# A minibinder for a Weeksellaceae aminopeptidase

The target is an aminopeptidase from Weeksellaceae, possibly a single domain of it: MTKIIKIFFFFLLLSVNAQRIEHDTLSEKVTDIEGIIINDADYEKVDYSFALKKEINFRLKSVNPNVNFEIGLKFNNNLEKNGIIRNVILFLHKTDSQDNLTDLEINFYRMDSLTGKPLEKLNKYQIIYVPQNKKRTEAKINVEKYRIPFLKEGVLVTVKWLPTKNHDYSVGPALRFTNYKEKLTYTRYNNDASKWGFGPNFSKKNNLYTNAMIGLEVYIKRKK

The starting binder has 63 residues: LNLYEIVKKEFPGLSVFIFKPKEKDGKIYIYFVTYKESDTDNYKEFKLIVNKKGEKISLTQLK

Structure prediction before any mutation:
Amino acid sequence: MTKIIKIFFFFLLLSVNAQRIEHDTLSEKVTDIEGIIINDADYEKVDYSFALKKEINFRLKSVNPNVNFEIGLKFNNNLEKNGIIRNVILFLHKTDSQDNLTDLEINFYRMDSLTGKPLEKLNKYQIIYVPQNKKRTEAKINVEKYRIPFLKEGVLVTVKWLPTKNHDYSVGPALRFTNYKEKLTYTRYNNDASKWGFGPNFSKKNNLYTNAMIGLEVYIKRKK
Amino acid sequence: LNLYEIVKKEFPGLSVFIFKPKEKDGKIYIYFVTYKESDTDNYKEFKLIVNKKGEKISLTQLK
């Protein structure tokens, strides 16, 4: 089952990571001439994190996966240069003892510079994280092989809980939440692209907003 | 059952955020909040009870 994929994976000069990705089949081969070379001279590593202070200990304990609930955090590109996403960090917590764990799907969306709303998905392939049953996990998920752009307009990084075999109404792991001075968290249901919107603000403090705890590490193109 | 569609049917003009449902005695207890997208600070909290067919038994505002 070979499929031609228009993917611009590229050879890494200093840290060889040659892989090709096939759209209809799983592939690790590099096939696109327009690929991006990751070179320390050309790219700077930048880390983003919302692992903020303990001002709110609110977390989403359990999720109903059968409604395709998707929640994400907007990352502004404060250097205003395009980059490449390296790692997603999910701040997870042990779920309710009655709930099974389920796999998490990670997605990335372009942001509309005019409306601030999420647009099309940036990742061509499904990205799955299999959670551990631990009290606390800072799950670092390497996504370099998917060549996901960190756009000047910013990117929404999302988590979706996948359905279980038994169609459980309630699954884990729990996603942690925190306070922040901006509304950066978007939610939707039923995969409805027209229904992205801000989540409710559970913060009790003035000028703070409830946000998902998601971290991001990127490569940013250096100045010439 | 699509619990999001059931809740949206009751509040078609509002944003919703659905918490963990509970199943008890052949009923589904759906806890959620409603709010305007322009006013995320002012949410209302509800409990919706439906039968296994998704038919409304009761809808109560909690907060």

The site combines target strand residues, including F69, T187 and Y189, with several loops. The binder's first strand lays F17 against target L60, F69, T187 and P200, while its first helix meets target V67, Y169, Y189 and N190. Its second strand and the following loop cover target G197 to F202.

All structures and binding effects described here are computed, not measured. Each step alters the parent, meaning the best design so far.

## Step 1: E37F

This variant scores far below the parent. In a binder loop, E37 rests against target G197 and F198 and hydrogen-bonds to the F198 backbone. Phenylalanine keeps the packing but cannot form that bond, and binder I18 loses its packing against target Y189. A polar partner for the backbone probably matters more here than added hydrophobic surface.

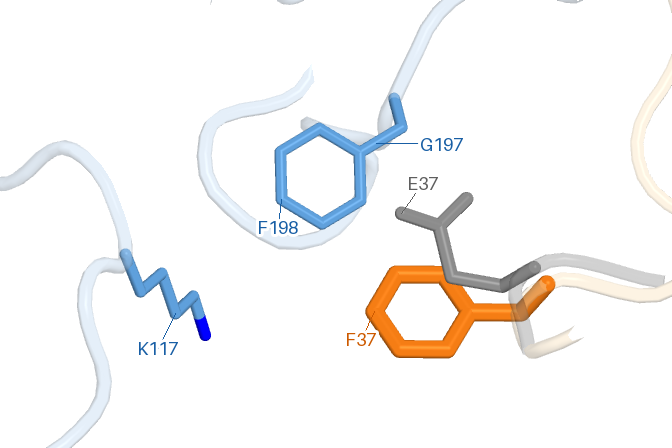
E37F beside target K117, G197 and F198, with the old side chain gray, the new one orange and target residues blue. Throughout, dashed lines are the polar contacts of just the one model drawn; the text goes by what most predictions agree on, which may be fewer bonds.

## Step 2: F17L/K20W

Predicted binding is much weaker. In the parent's first strand, F17 occupies a largely hydrophobic patch and K20 forms salt bridges with target D96 and D99. The variant cannot be placed reliably on the target, so its contacts are unknown. Loss of the ring, loss of the charge or the bulk of tryptophan could each contribute.

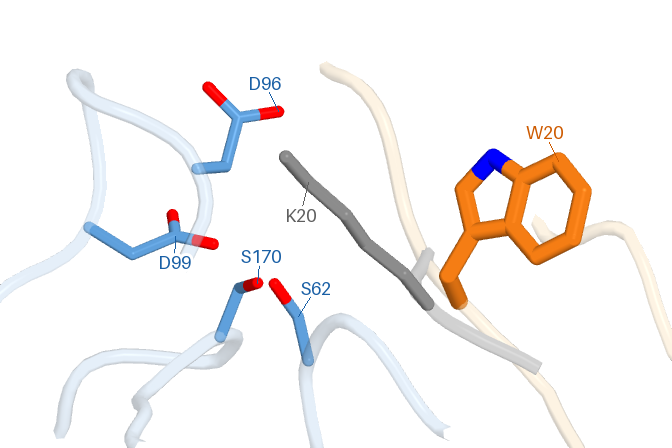
K20W, overlaid on the parent's pose, near target S62, D96, D99 and S170.

## Step 3: S15R

The substitution is predicted to be helpful and is carried forward. S15, on the binder's first strand, has no stable partner. Arginine reaches the backbone of target T187, K195, G197 and F198, also hydrogen-bonds to the T187 side chain, and lies against G197. Its long, donor-rich side chain likely suits the carbonyls exposed here. Binder F17 also gains contact with target F177, while binder E23 leaves target Y169.

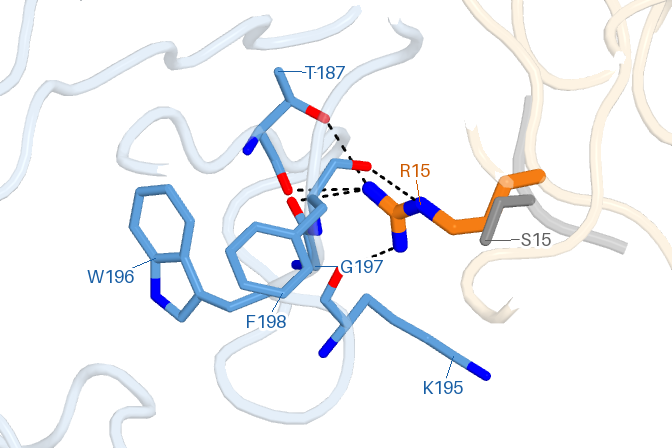
S15R among target T187, K195, W196, G197 and F198.

## Step 4: P21N

Predicted binding hardly changes, and proline stays. On the binder's first strand, P21 only grazes target N64 and Y169, whereas asparagine hydrogen-bonds with target S170. That gain may be offset elsewhere: binder F19 loses target F202, and binder K20 loses its salt bridge to target D99.

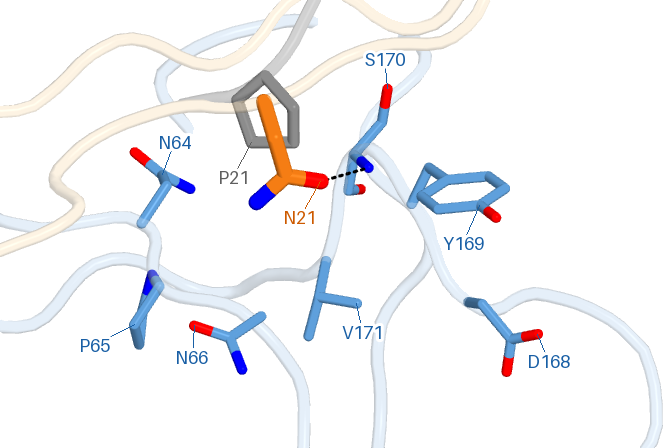
P21N near target N64, Y169 and S170.

## Step 5: E5H/E37D

The pair is predicted to be tolerated but is not retained. In the binder helix, histidine turns a marginal contact with target N190 into a hydrogen bond. Binder D37 loses packing against target G197 but preserves the bond to the F198 backbone, consistent with the polar preference inferred from E37F.

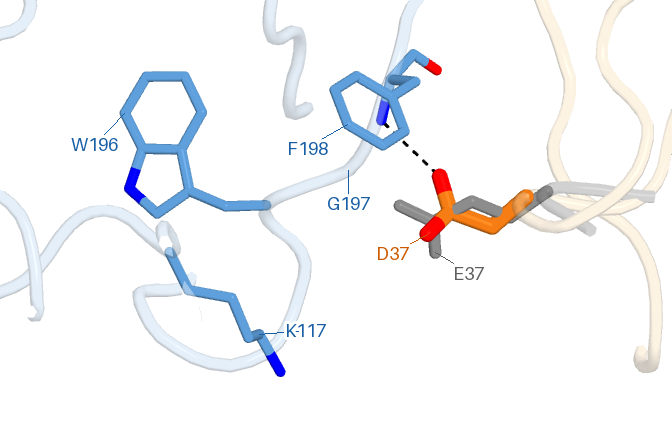
E37D beside target K117, W196, G197 and F198.

## Step 6: I18V

This variant scores level with the parent, which is kept. Both residues at this first-strand position bond to target Y189 through their backbone, an interaction that needs no particular side chain. Valine adds packing against Y189 without evident benefit.

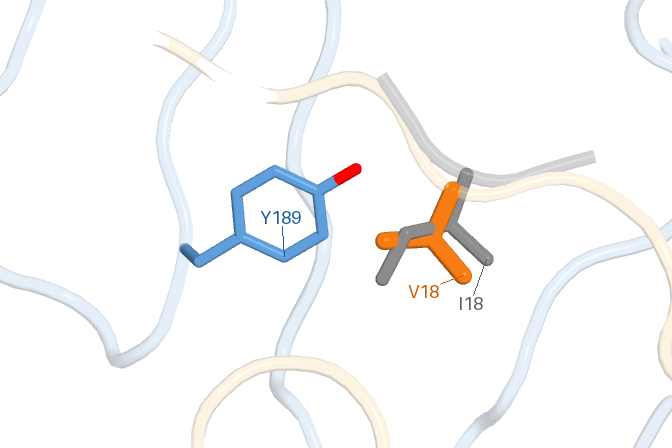
I18V next to target Y189.

## Step 7: L3F/F19Y

Together these are predicted to be advantageous, and the variant becomes the parent. In the binder helix, L3 only brushes target N64 and V67, while the larger F3 settles against N64 and Y169. On the first strand, Y19 trades target F202 for L60 and forms backbone-to-backbone hydrogen bonds with target K61 and S62.

Binder P21 now engages target S62, V63 and S170, although binder K20 loses its salt bridges. A closer fit to these loops may outweigh that loss, but neither substitution can be credited alone.

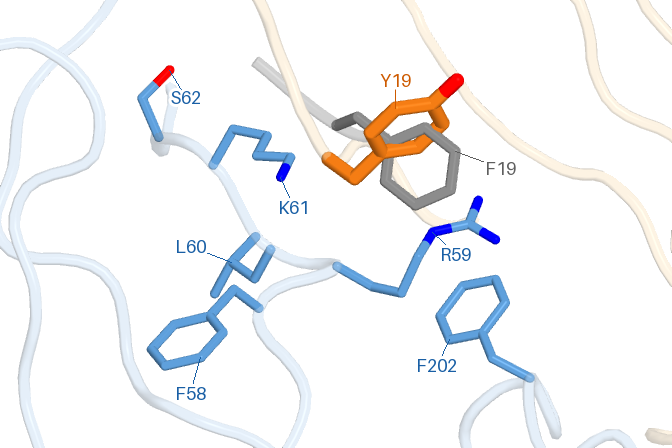
F19Y with target L60, K61, S62 and F202.

## Step 8: E5A/S38E

The combination is predicted to be harmless, and the parent stands. Alanine removes the hydrogen bond from binder position 5 to target N190, and binder N2 loses its bond there too. Binder loop position 38 has no lasting contact before or after. The N190 bonds appear to contribute little.

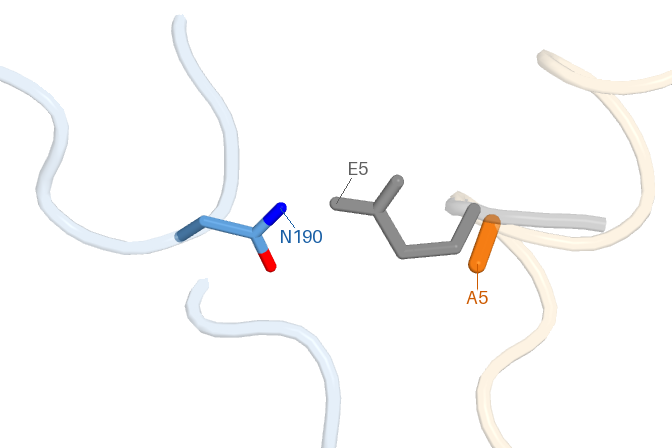
E5A near target N190.

## Step 9: E5Q

Predicted binding is about the same, so E5 remains. Glutamine keeps roughly the shape of glutamate but loses its charge and, in this model, its bond to target N190. As a single substitution, it gives cleaner evidence that this helix contact is dispensable.

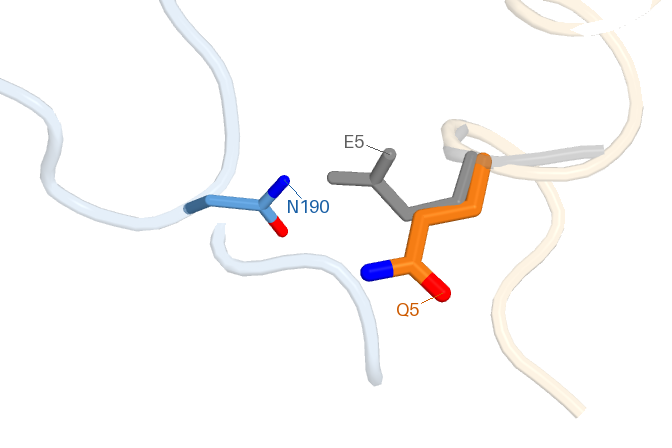
E5Q near target N190.

## Step 10: N2D/V50T

This pair scores below the parent. Binder loop position 2 still hydrogen-bonds to target N190, and position 50, on the third strand, stays clear of the target. Binder E5 loses its N190 bond, but that loss is tolerated in other variants. The contacts do not explain the decline.

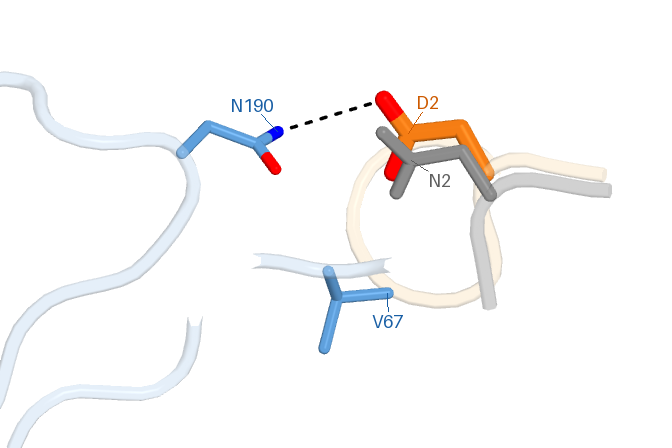
N2D beside target V67 and N190.

## Step 11: L1A/Y4R

These substitutions are predicted to be damaging. In the binder helix, Y4 lies against target V67 and Y189, whereas arginine merely skims N190. At the binder's N terminus, alanine gives up a faint contact with target Y169. Binder F3 also loses its packing, and N2 its hydrogen bond. The tyrosine ring may help seat this end of the helix, though L1A could share responsibility.

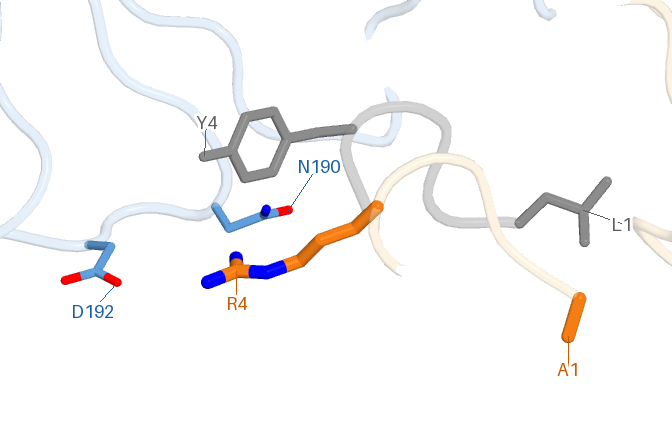
L1A/Y4R near target N190 and D192, with the parent overlaid on the variant's pose.

## Step 12: K53E

The charge reversal is predicted to be neutral and is not adopted. Neither residue at this binder loop position holds a contact with the target, which probably explains the indifference.

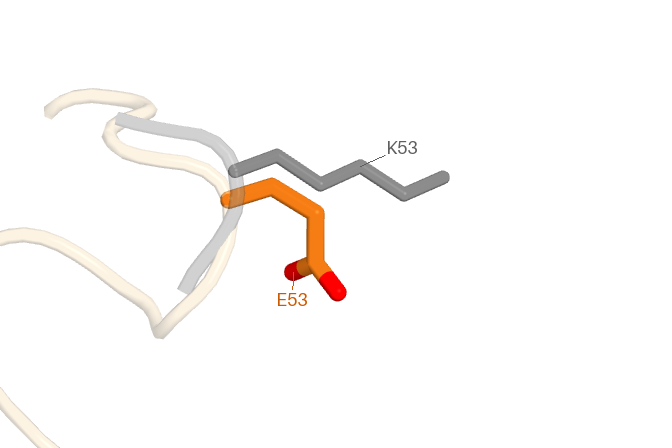
K53E, with no target residue close enough to draw.

## Step 13: K52L

The variant scores alongside the parent and does not replace it. Leucine in this binder loop reaches target Y169, where lysine has no settled partner. An extra hydrophobic contact does not necessarily strengthen predicted binding.

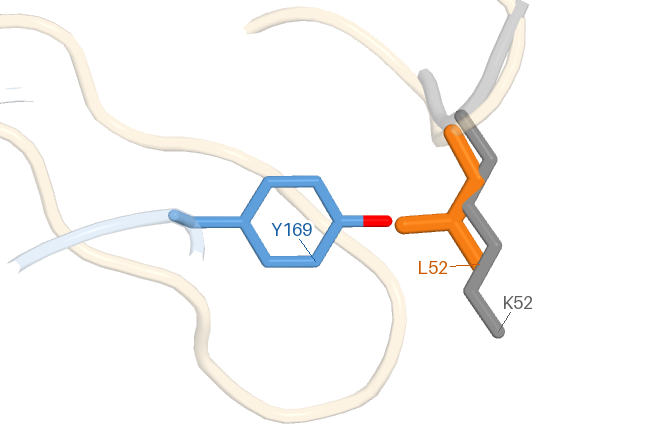
K52L beside target Y169.

## Step 14: D41S

Serine is predicted to be tolerated, but D41 stays. Either residue in this binder loop hydrogen-bonds to target N201, suggesting that a small polar group serves without a charge. Neighboring binder T40 exchanges its bond to target K183 for packing against P200.

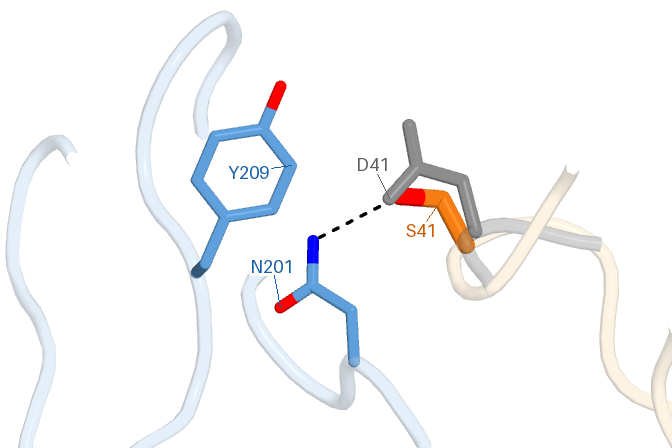
D41S with target N201 and Y209.

## Step 15: F17Q/E45N

Predicted binding is weaker. Binder F17 nestles among target L60, F69, F177, T187, P200 and F202, of which glutamine retains only F69 and P200. On the binder's third strand, E45N reduces a salt bridge with target R59 to a glancing contact. Poorer hydrophobic burial and the lost charge pair are both plausible causes.

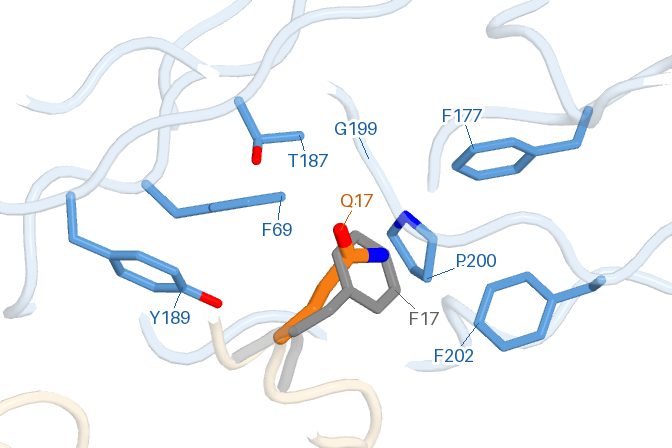
F17Q among target F69, F177, T187, P200 and F202.

## Step 16: R15N

This substitution is predicted to be harmful. The hydrogen bonds from binder R15 to target T187, K195, G197 and F198 disappear, leaving only slight contact with F198. Asparagine, like the original serine, can donate hydrogen bonds but is probably too short to span the gap.

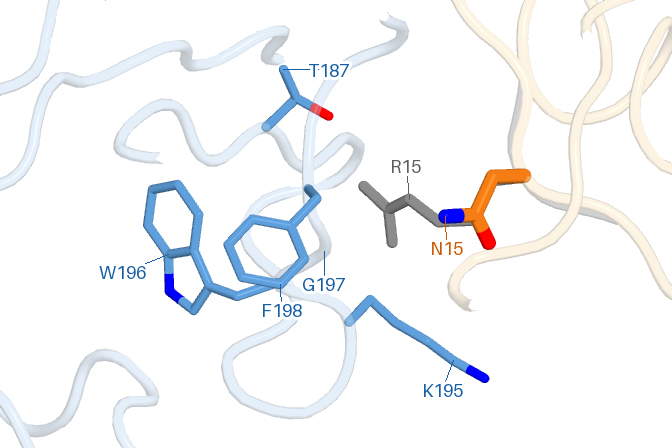
R15N facing target T187, K195, W196, G197 and F198.

## The resulting design: L3F/S15R/F19Y

The best design comes from step 7 and scores far above the start: LNFYEIVKKEFPGLRVFIYKPKEKDGKIYIYFVTYKESDTDNYKEFKLIVNKKGEKISLTQLK

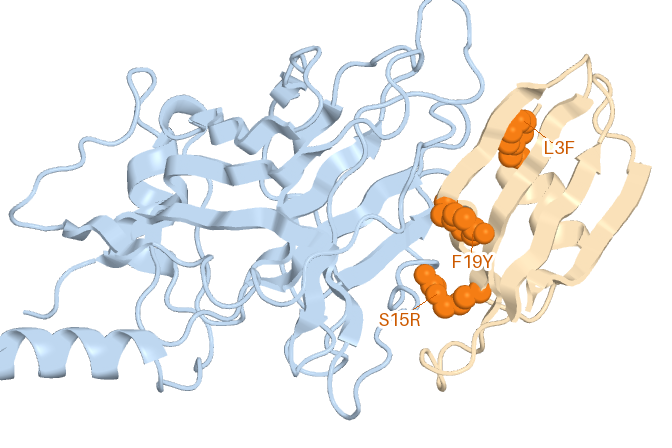
The final complex, with the target pale blue, the binder pale orange and the L3F, S15R and F19Y side chains as orange spheres.

## What this target wants from a binder

The predictions favor an interface built around the binder's first strand. The clearest preference is arginine at position 15, long enough to bond with target T187 and the backbone of the K195–F198 loop. Aromatic residues also appear favored, though their evidence comes from paired substitutions: binder F17 in the patch around target F69 and P200, Y19 beside target L60, and F3 and Y4 against target Y169 and Y189, respectively.

At binder position 37, the predictions favor an acidic residue over phenylalanine. Glutamate there bonds to the target F198 backbone at the start and pairs with target K117 in the final model.

Binder positions 5, 18, 21, 38, 41, 52 and 53 accept the substitutions tried without predicted gain. The changes to avoid are a short side chain at 15, a hydrophobic ring at 37, the combinations that remove the rings at 4 or 17, and the unexplained N2D/V50T pair.